Mutations at the interface between a nanobody and a Strongyloididae SAM domain-containing protein

The surface covered by the nanobody lay across short helical segments and adjoining loops of its target, a SAM domain-containing protein from Strongyloididae. It combined a tyrosine and its neighbouring asparagines, a group of aliphatic side chains, and an acidic stretch.

Target sequence: MSRPYKINFHRPMCFWNANEVEAWLKIKKPKLALRYSGIFINNYVTGRVLVDLTEADLAEIGVNNHEERQELLVEIKKGRLTSDLDEMMKLKDI

Starting nanobody: QVQLVETGGGLVQPGGSLRLSCTASGFSFSSPTMTWYRQAPGKQRELVAVIFGGGRLTNYTDSVRGRFTISRDNTKNMVYLQMNSLKPEDTAVYYCNVRHSTSWGQGTQVTVSS

Computed backbone of the complex, before any changes:
Amino acid sequence: MSRPYKINFHRPMCFWNANEVEAWLKIKKPKLALRYSGIFINNYVTGRVLVDLTEADLAEIGVNNHEERQELLVEIKKGRLTSDLDEMMKLKDI
Amino acid sequence: QVQLVETGGGLVQPGGSLRLSCTASGFSFSSPTMTWYRQAPGKQRELVAVIFGGGRLTNYTDSVRGRFTISRDNTKNMVYLQMNSLKPEDTAVYYCNVRHSTSWGQGTQVTVSS
């Protein structure tokens, strides 16, 4: 039987599909996920989109609270930094 | 109240190009996120491309990435889908929509055939 969708945090964030983005948001910011995961799915926010989101983009799709937009942007930046560090570690092992 | 009119479809050979247009009206304001969907005979309607209101941020389903380009002209309330390198599997009725709207236009038929 199929399993619940599983995040691969070892993949760079920009390659995540929309379900992986939703799962990440539920893990990192569960209260924001309750409010906004539907908006993310409905606007097809995959990892490619996620890493390029601006505060203006978040407001456009319906994240109307400045502090929540900043929380989301901080988490996105942290996820990009984690992905970049993992890639650097792989290159170091070559 | 929301009205969506798709144009630009047609019959084209594999490898060809078409440009679809969507005129949207009946919303009172800002440039909402717009999408293109398609529905092939006997299949579910599927998302093709999305463009955010500012026109900068876009996304595509994997099967069209690199071949299709979504764009918009907010001064004319138009959204476009440039379709290059068309394949028979792109044959479908194409629809535009405002995200979350339940209103649909009649769509425009794209047929890719030898």

Residues are numbered sequentially along each chain, not by an antibody scheme. On the target, I41, N42, N43, R48, V49, D52, D57, E60 and I61 lay in helices, and Y44, V45, T46, L53 and T54 in loops. The starting nanobody covered the aliphatic and acidic residues with CDR2, reached target I41 to N43 with CDR3, and rested its framework residue L47 against target Y44.

All structures and effects on binding were computed rather than measured. Each design was made by mutating the best nanobody so far, termed the reference, and was compared with it. Mutations were carried forward only where stated.

(1) N59W, in CDR2, was predicted to impair binding severely. The asparagine had hydrogen-bonded to target T46 and the backbone of Y44 while packing against Y44 and V49. With tryptophan, the nanobody could not be placed reliably. The indole was probably too large for the site and unable to reproduce the bonds of the amide.

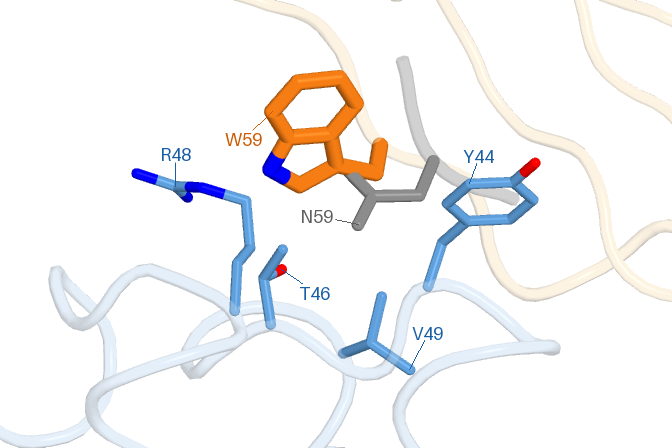
N59W beside target Y44, T46, R48 and V49, with the old side chain in gray, the new one in orange and target residues in blue. Only one of the repeated predictions is pictured each time, with dashes for its possible hydrogen bonds; the text counts only contacts that most of the models share.

(2) The design carrying G54T and L57F in CDR2 was predicted to bind much worse. Binder G54 had only grazed target E60, whereas L57 had rested against target V49 and D57. No dependable pose emerged. A branched residue in place of glycine may have strained the loop, or the ring may have crowded the interface, but the effects could not be separated.

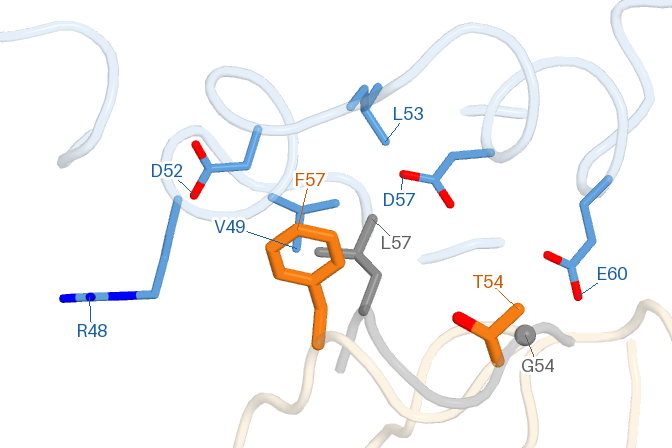
G54T and L57F with target V49, D52, L53, D57 and E60.

(3) In CDR1, T33Y was predicted to impair binding. The threonine had made marginal contact with target N43 and I61, and the mutant had no well-defined placement. A small residue that touches little may still have no room around it for an aromatic ring.

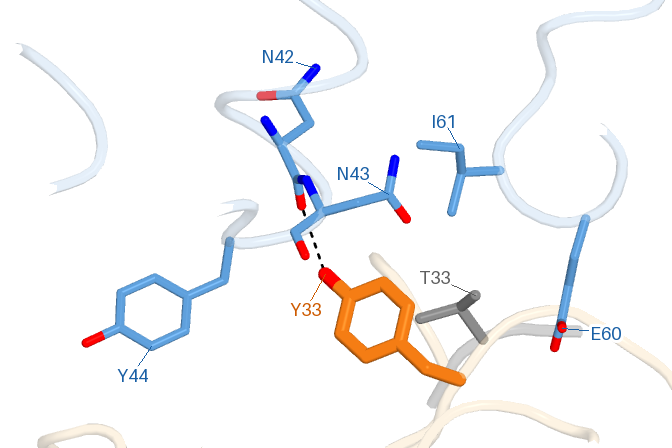
T33Y with target N42, N43, Y44, E60 and I61.

(4) Together, V50K and T58G in CDR2 were predicted to impair binding greatly. Binder V50 had lightly touched target N43 and Y44, as T58 had target V49, and the new complex could not be modelled with confidence. Burying a lysine charge and loosening the backbone with glycine were both plausible costs.

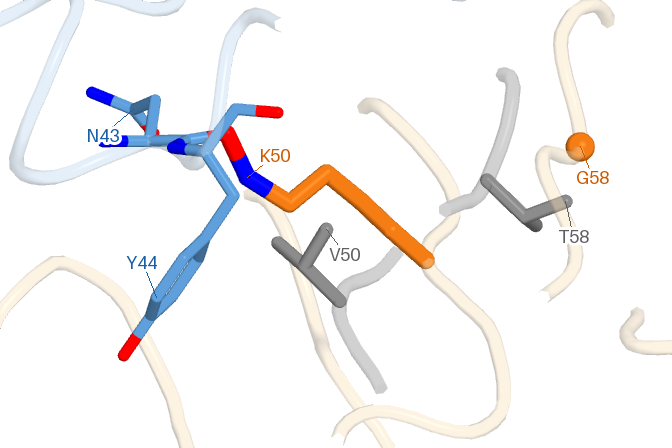
V50K and T58G with target N43 and Y44.

(5) With G54S in CDR2, the nanobody was predicted to bind better. Where glycine had scarcely reached target E60, serine formed hydrogen bonds to it through both backbone and side chain, a small hydroxyl being a natural partner for a carboxylate. Elsewhere, binder T33 gained a hydrogen bond to target N43 and F52 packed against the same residue, although binder L57 lost its packing on target V49. This design became the reference.

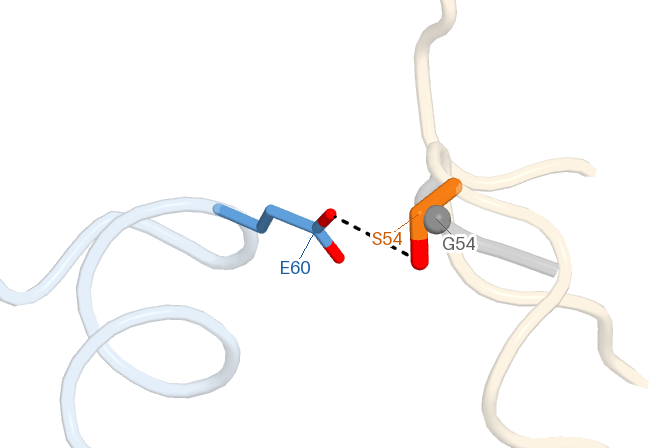
G54S beside target E60.

(6) S54G combined with T58K was predicted to impair binding. Restoring glycine removed the hydrogen bonds to target E60, and the contacts of binder T33 and F52 with target N43 also disappeared. The lysine, like the threonine before it, merely brushed target V49. Undoing the previous gain could account for the result, though a contribution from K58 was not excluded.

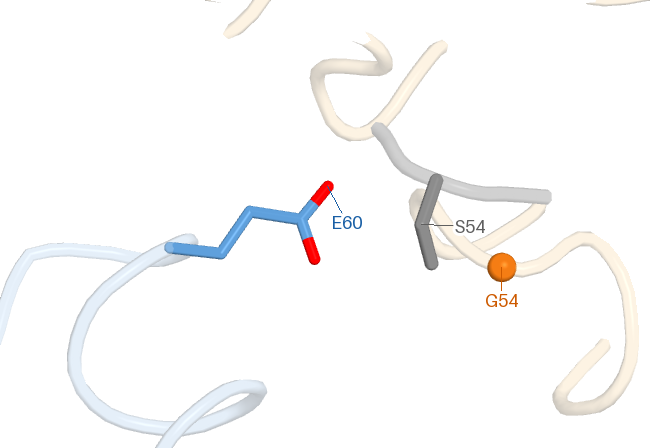
S54G beside target E60.

(7) The CDR3 mutation R99V gave a design predicted to bind worse. In the reference, the arginine had made only glancing contact with target E60 and I61. Valine packed against target N43, but binder F52 lost its own contact there, and S54 lost its backbone hydrogen bond to target E60. The cost may have come from these shifts or from removing a positive charge near an acidic surface.

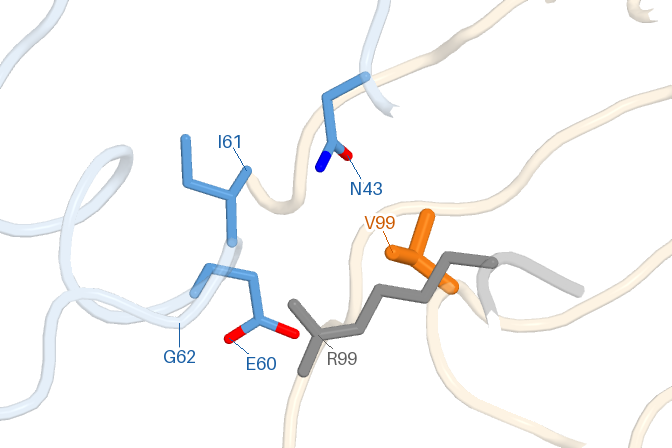
R99V with target N43, E60, I61 and G62.

(8) Pairing F52W in CDR2 with R99V was predicted to impair binding. The phenylalanine had packed against target N43, L53, D57 and I61. Tryptophan kept these contacts, extended to V45, V49 and E60, and hydrogen-bonded to the backbone of N43. Binder V99 lay against target N42, and R56 gained a salt bridge to target D52. These richer contacts did not explain the outcome, although R99V had already been unfavorable alone.

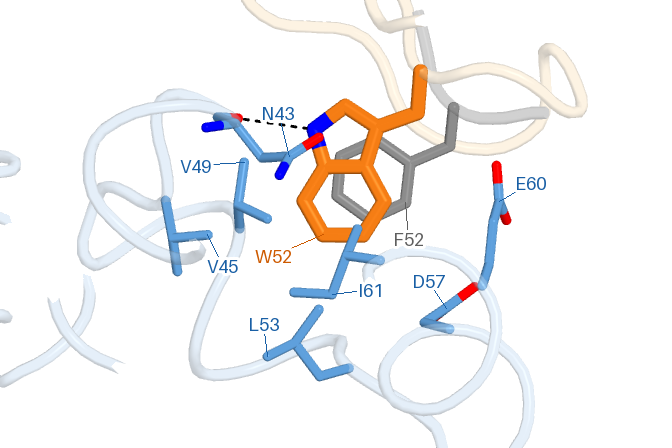
F52W among target N43, V45, V49, L53, D57, E60 and I61.

(9) The V50Y design was predicted to bind far worse. In the reference, this CDR2 valine sat against target N43 and Y44, whereas the tyrosine mutant yielded no credible pose. The space beside those residues was probably too confined for a phenol ring.

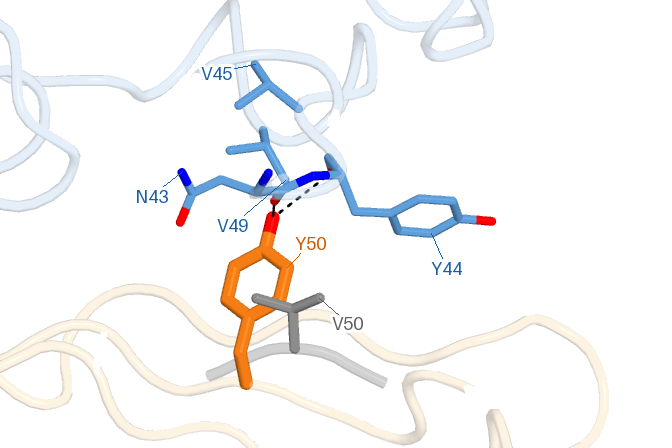
V50Y with target N43, Y44, V45 and V49.

(10) The adjacent CDR2 mutations F52W and G53A were predicted to impair binding. Tryptophan again added a hydrogen bond to the backbone of target N43 and reached V45 and V49, while A53 formed a backbone hydrogen bond to target E60, which glycine had hardly touched. Around target Y44, binder Y37 gained a hydrogen bond and N59 lost its packing. This exchange offered no clear reason for the decline.

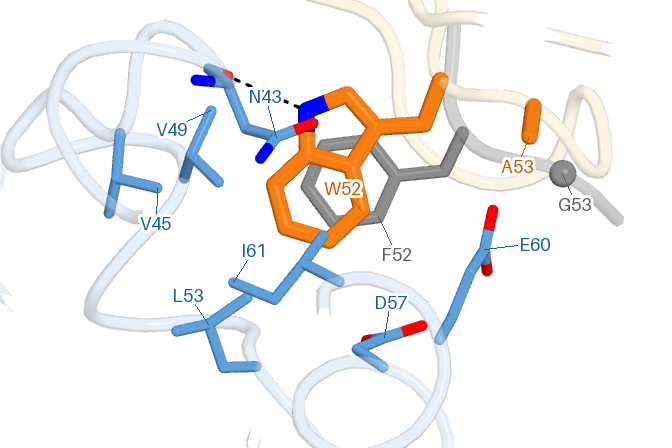
F52W and G53A with target N43, V45, V49, L53, D57, E60 and I61.

(11) R56S, in CDR2, left predicted binding essentially unchanged. The arginine had formed a salt bridge with target D57 and a hydrogen bond to the backbone of D52, whereas serine made no persistent contact. Binder T33 switched its hydrogen bonding from target N43 to E60, and L57 regained target V49, while F52 lost target L53 and S54 its backbone bond to E60. The gains may have offset the losses, and the reference was retained.

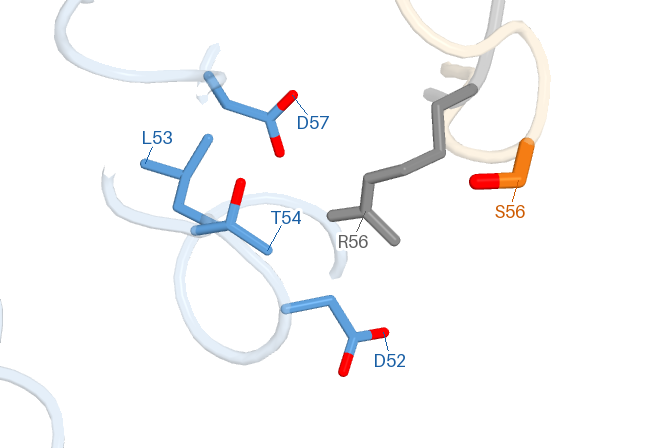
R56S with target D52, L53, T54 and D57.

(12) With N59S, the nanobody was predicted to bind worse. Serine preserved the packing on target Y44 and the bond to its backbone, but lost the hydrogen bond to T46 and the contact with V49, presumably because it was too short. Binder T61 gained contact with target Y44 and T33 turned from target N43 to E60, while F52 lost N43 and S54 its backbone bond to E60.

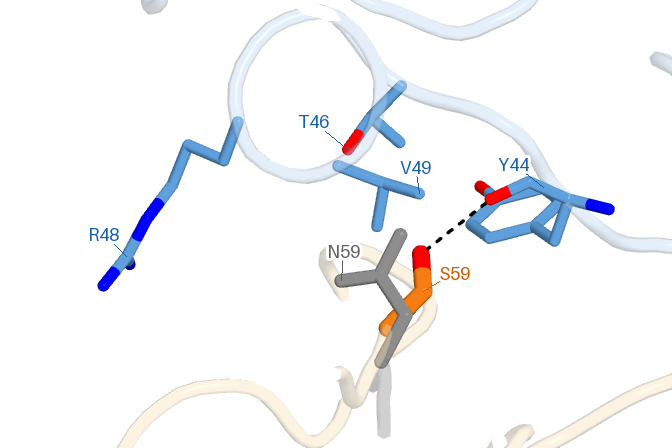
N59S with target Y44, T46, R48 and V49.

(13) The combination of G53A and R56T was predicted to impair binding. Alanine packed more closely on target E60 than glycine had, but threonine replaced none of the arginine's bonds to target D52 and D57. The surrounding contacts shifted much as in design 11. Since losing the arginine had been tolerated there, the missing salt bridge alone was an unlikely explanation.

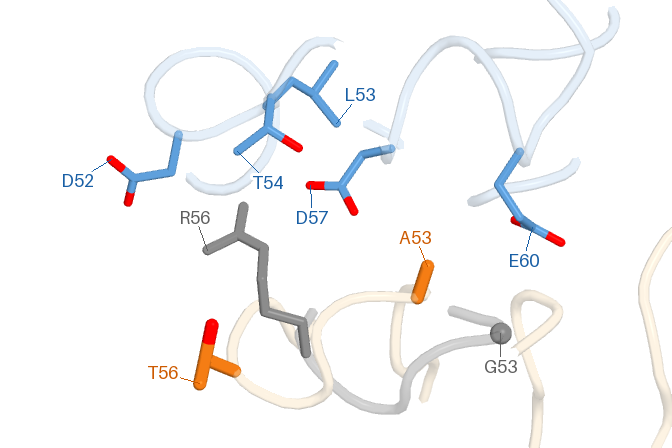
G53A and R56T with target D52, L53, T54, D57 and E60.

(14) F52W together with L57I was predicted to improve binding. The indole again hydrogen-bonded to the backbone of target N43 and spread over V45, V49, L53 and I61. Isoleucine packed against target V49 and D57, where leucine had reached only D57. Target Y44 lost its contacts with binder N59 but gained packing from T35 and hydrogen bonds from Y37 and the backbone of R99. Isoleucine may have fitted better beside the larger ring, although neither mutation was tested alone. Both joined G54S in the new reference.

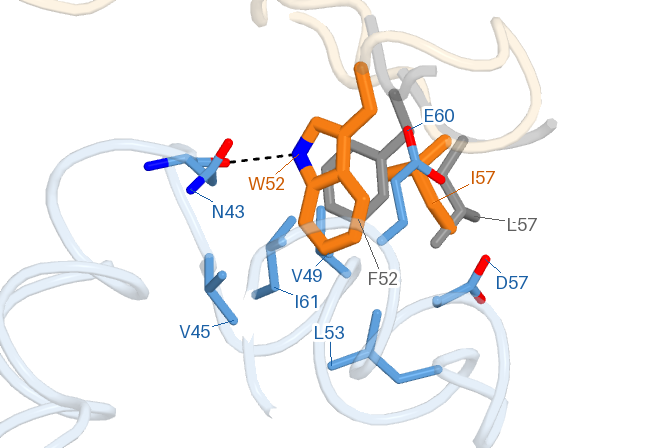
F52W and L57I with target N43, V45, V49, L53, D57, E60 and I61.

(15) The design with T33I in CDR1 and I57V in CDR2 was predicted to bind much worse. Binder I33 still touched target N43 but lacked the threonine's hydrogen bond to it and its packing on Y44. The shorter V57 kept target V49 and lost D57. In CDR3, R99 lost its backbone bond to target Y44, and H100 its contacts with target I41. Either mutation could have contributed to this wider loosening.

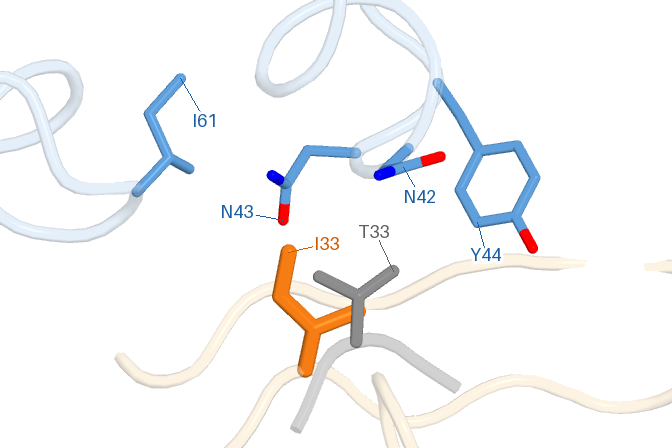
T33I with target N42, N43, Y44 and I61.

(16) V50I and R56G, both in CDR2, were predicted to impair binding sharply. The valine had packed against target Y44, and the arginine had engaged target D57 and the backbone of D52. No reliable complex was obtained, leaving added bulk at position 50 and greater loop flexibility at position 56 as possible causes.

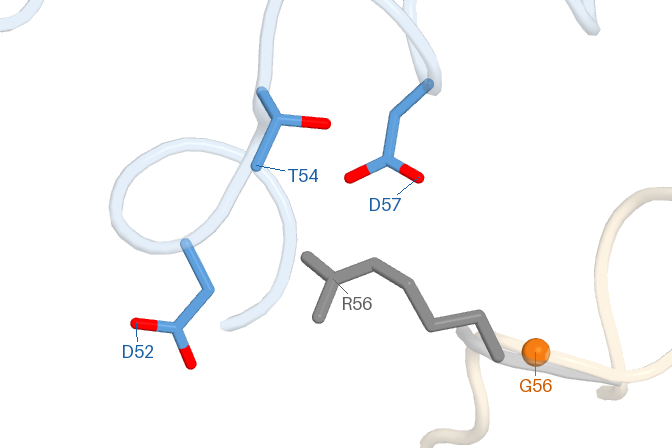
R56G laid onto the pose of the earlier design, with target D52, T54 and D57.

(17) The single mutant V50L was predicted to bind far worse. Leucine preserved the hydrophobic character of the valine that had lain against target Y44, yet the nanobody could not be positioned with confidence. Lysine, tyrosine, isoleucine and leucine are all larger than valine, and every design containing one here fared similarly, suggesting a tight limit on size.

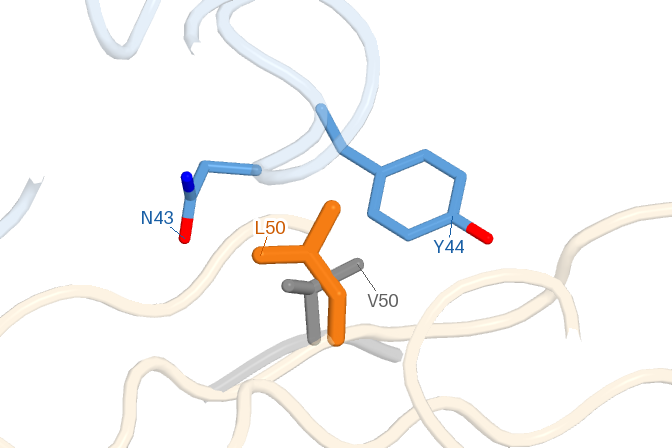
V50L beside target N43 and Y44.

(18) G53A alone was predicted to have little effect on binding. Alanine kept the glycine's backbone hydrogen bond to target E60 and added packing against that residue. The methyl group was apparently accommodated without benefit, and the mutation was not carried forward.

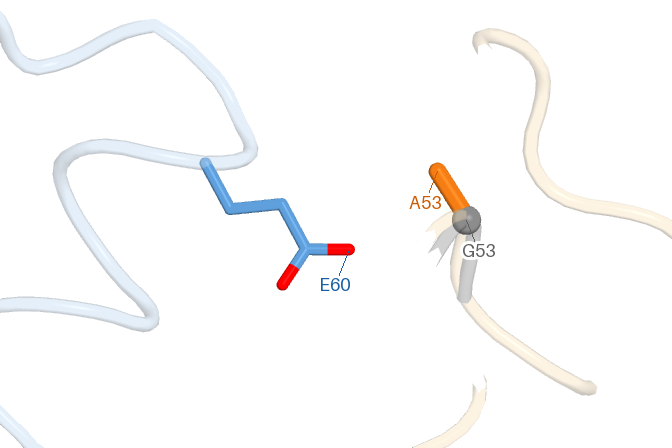
G53A beside target E60.

The best nanobody overall was design 14, carrying F52W, G54S and L57I. It was predicted to bind far better than the starting nanobody, and its interface was modelled with moderate confidence.

Final nanobody: QVQLVETGGGLVQPGGSLRLSCTASGFSFSSPTMTWYRQAPGKQRELVAVIWGSGRITNYTDSVRGRFTISRDNTKNMVYLQMNSLKPEDTAVYYCNVRHSTSWGQGTQVTVSS

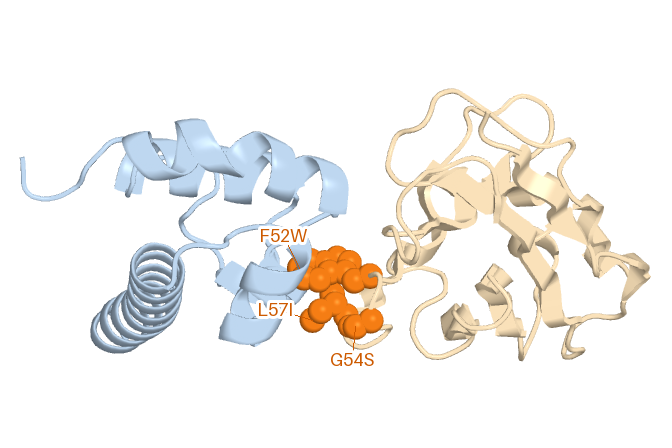
The final complex, with the target in pale blue, the nanobody in pale orange and the side chains that differ from the start as orange spheres.

Taken together, the predictions favored an interface centred on CDR2. Tryptophan at binder position 52 covered the target's aliphatic patch and bonded to the backbone of N43, but it appeared in an improved design only alongside I57, which packed on target V49 and D57. Around this core, the preferred binder residues were compact and polar: serine at 54 for target E60, asparagine at 59 for target T46, and threonine at 33 for target N43. Target Y44 was enclosed by binder T33, T35, Y37, L47, V50, R99 and H100, with H100 also reaching target I41 and N42. Binder R56 complemented the charge of target D57, although serine was tolerated there in an earlier reference, as alanine was at position 53 in the final one.

The predictions argued against enlarging binder V50, placing a bulky aromatic residue at 33 or 59, shortening N59, replacing R99 with valine, or combining T33I with I57V. Extra contacts did not by themselves improve predicted binding. The favored binder placed its bulk over the aliphatic patch, kept a small hydrophobic side chain at position 50 beside target Y44, and offered short hydrogen-bonding side chains to the polar rim.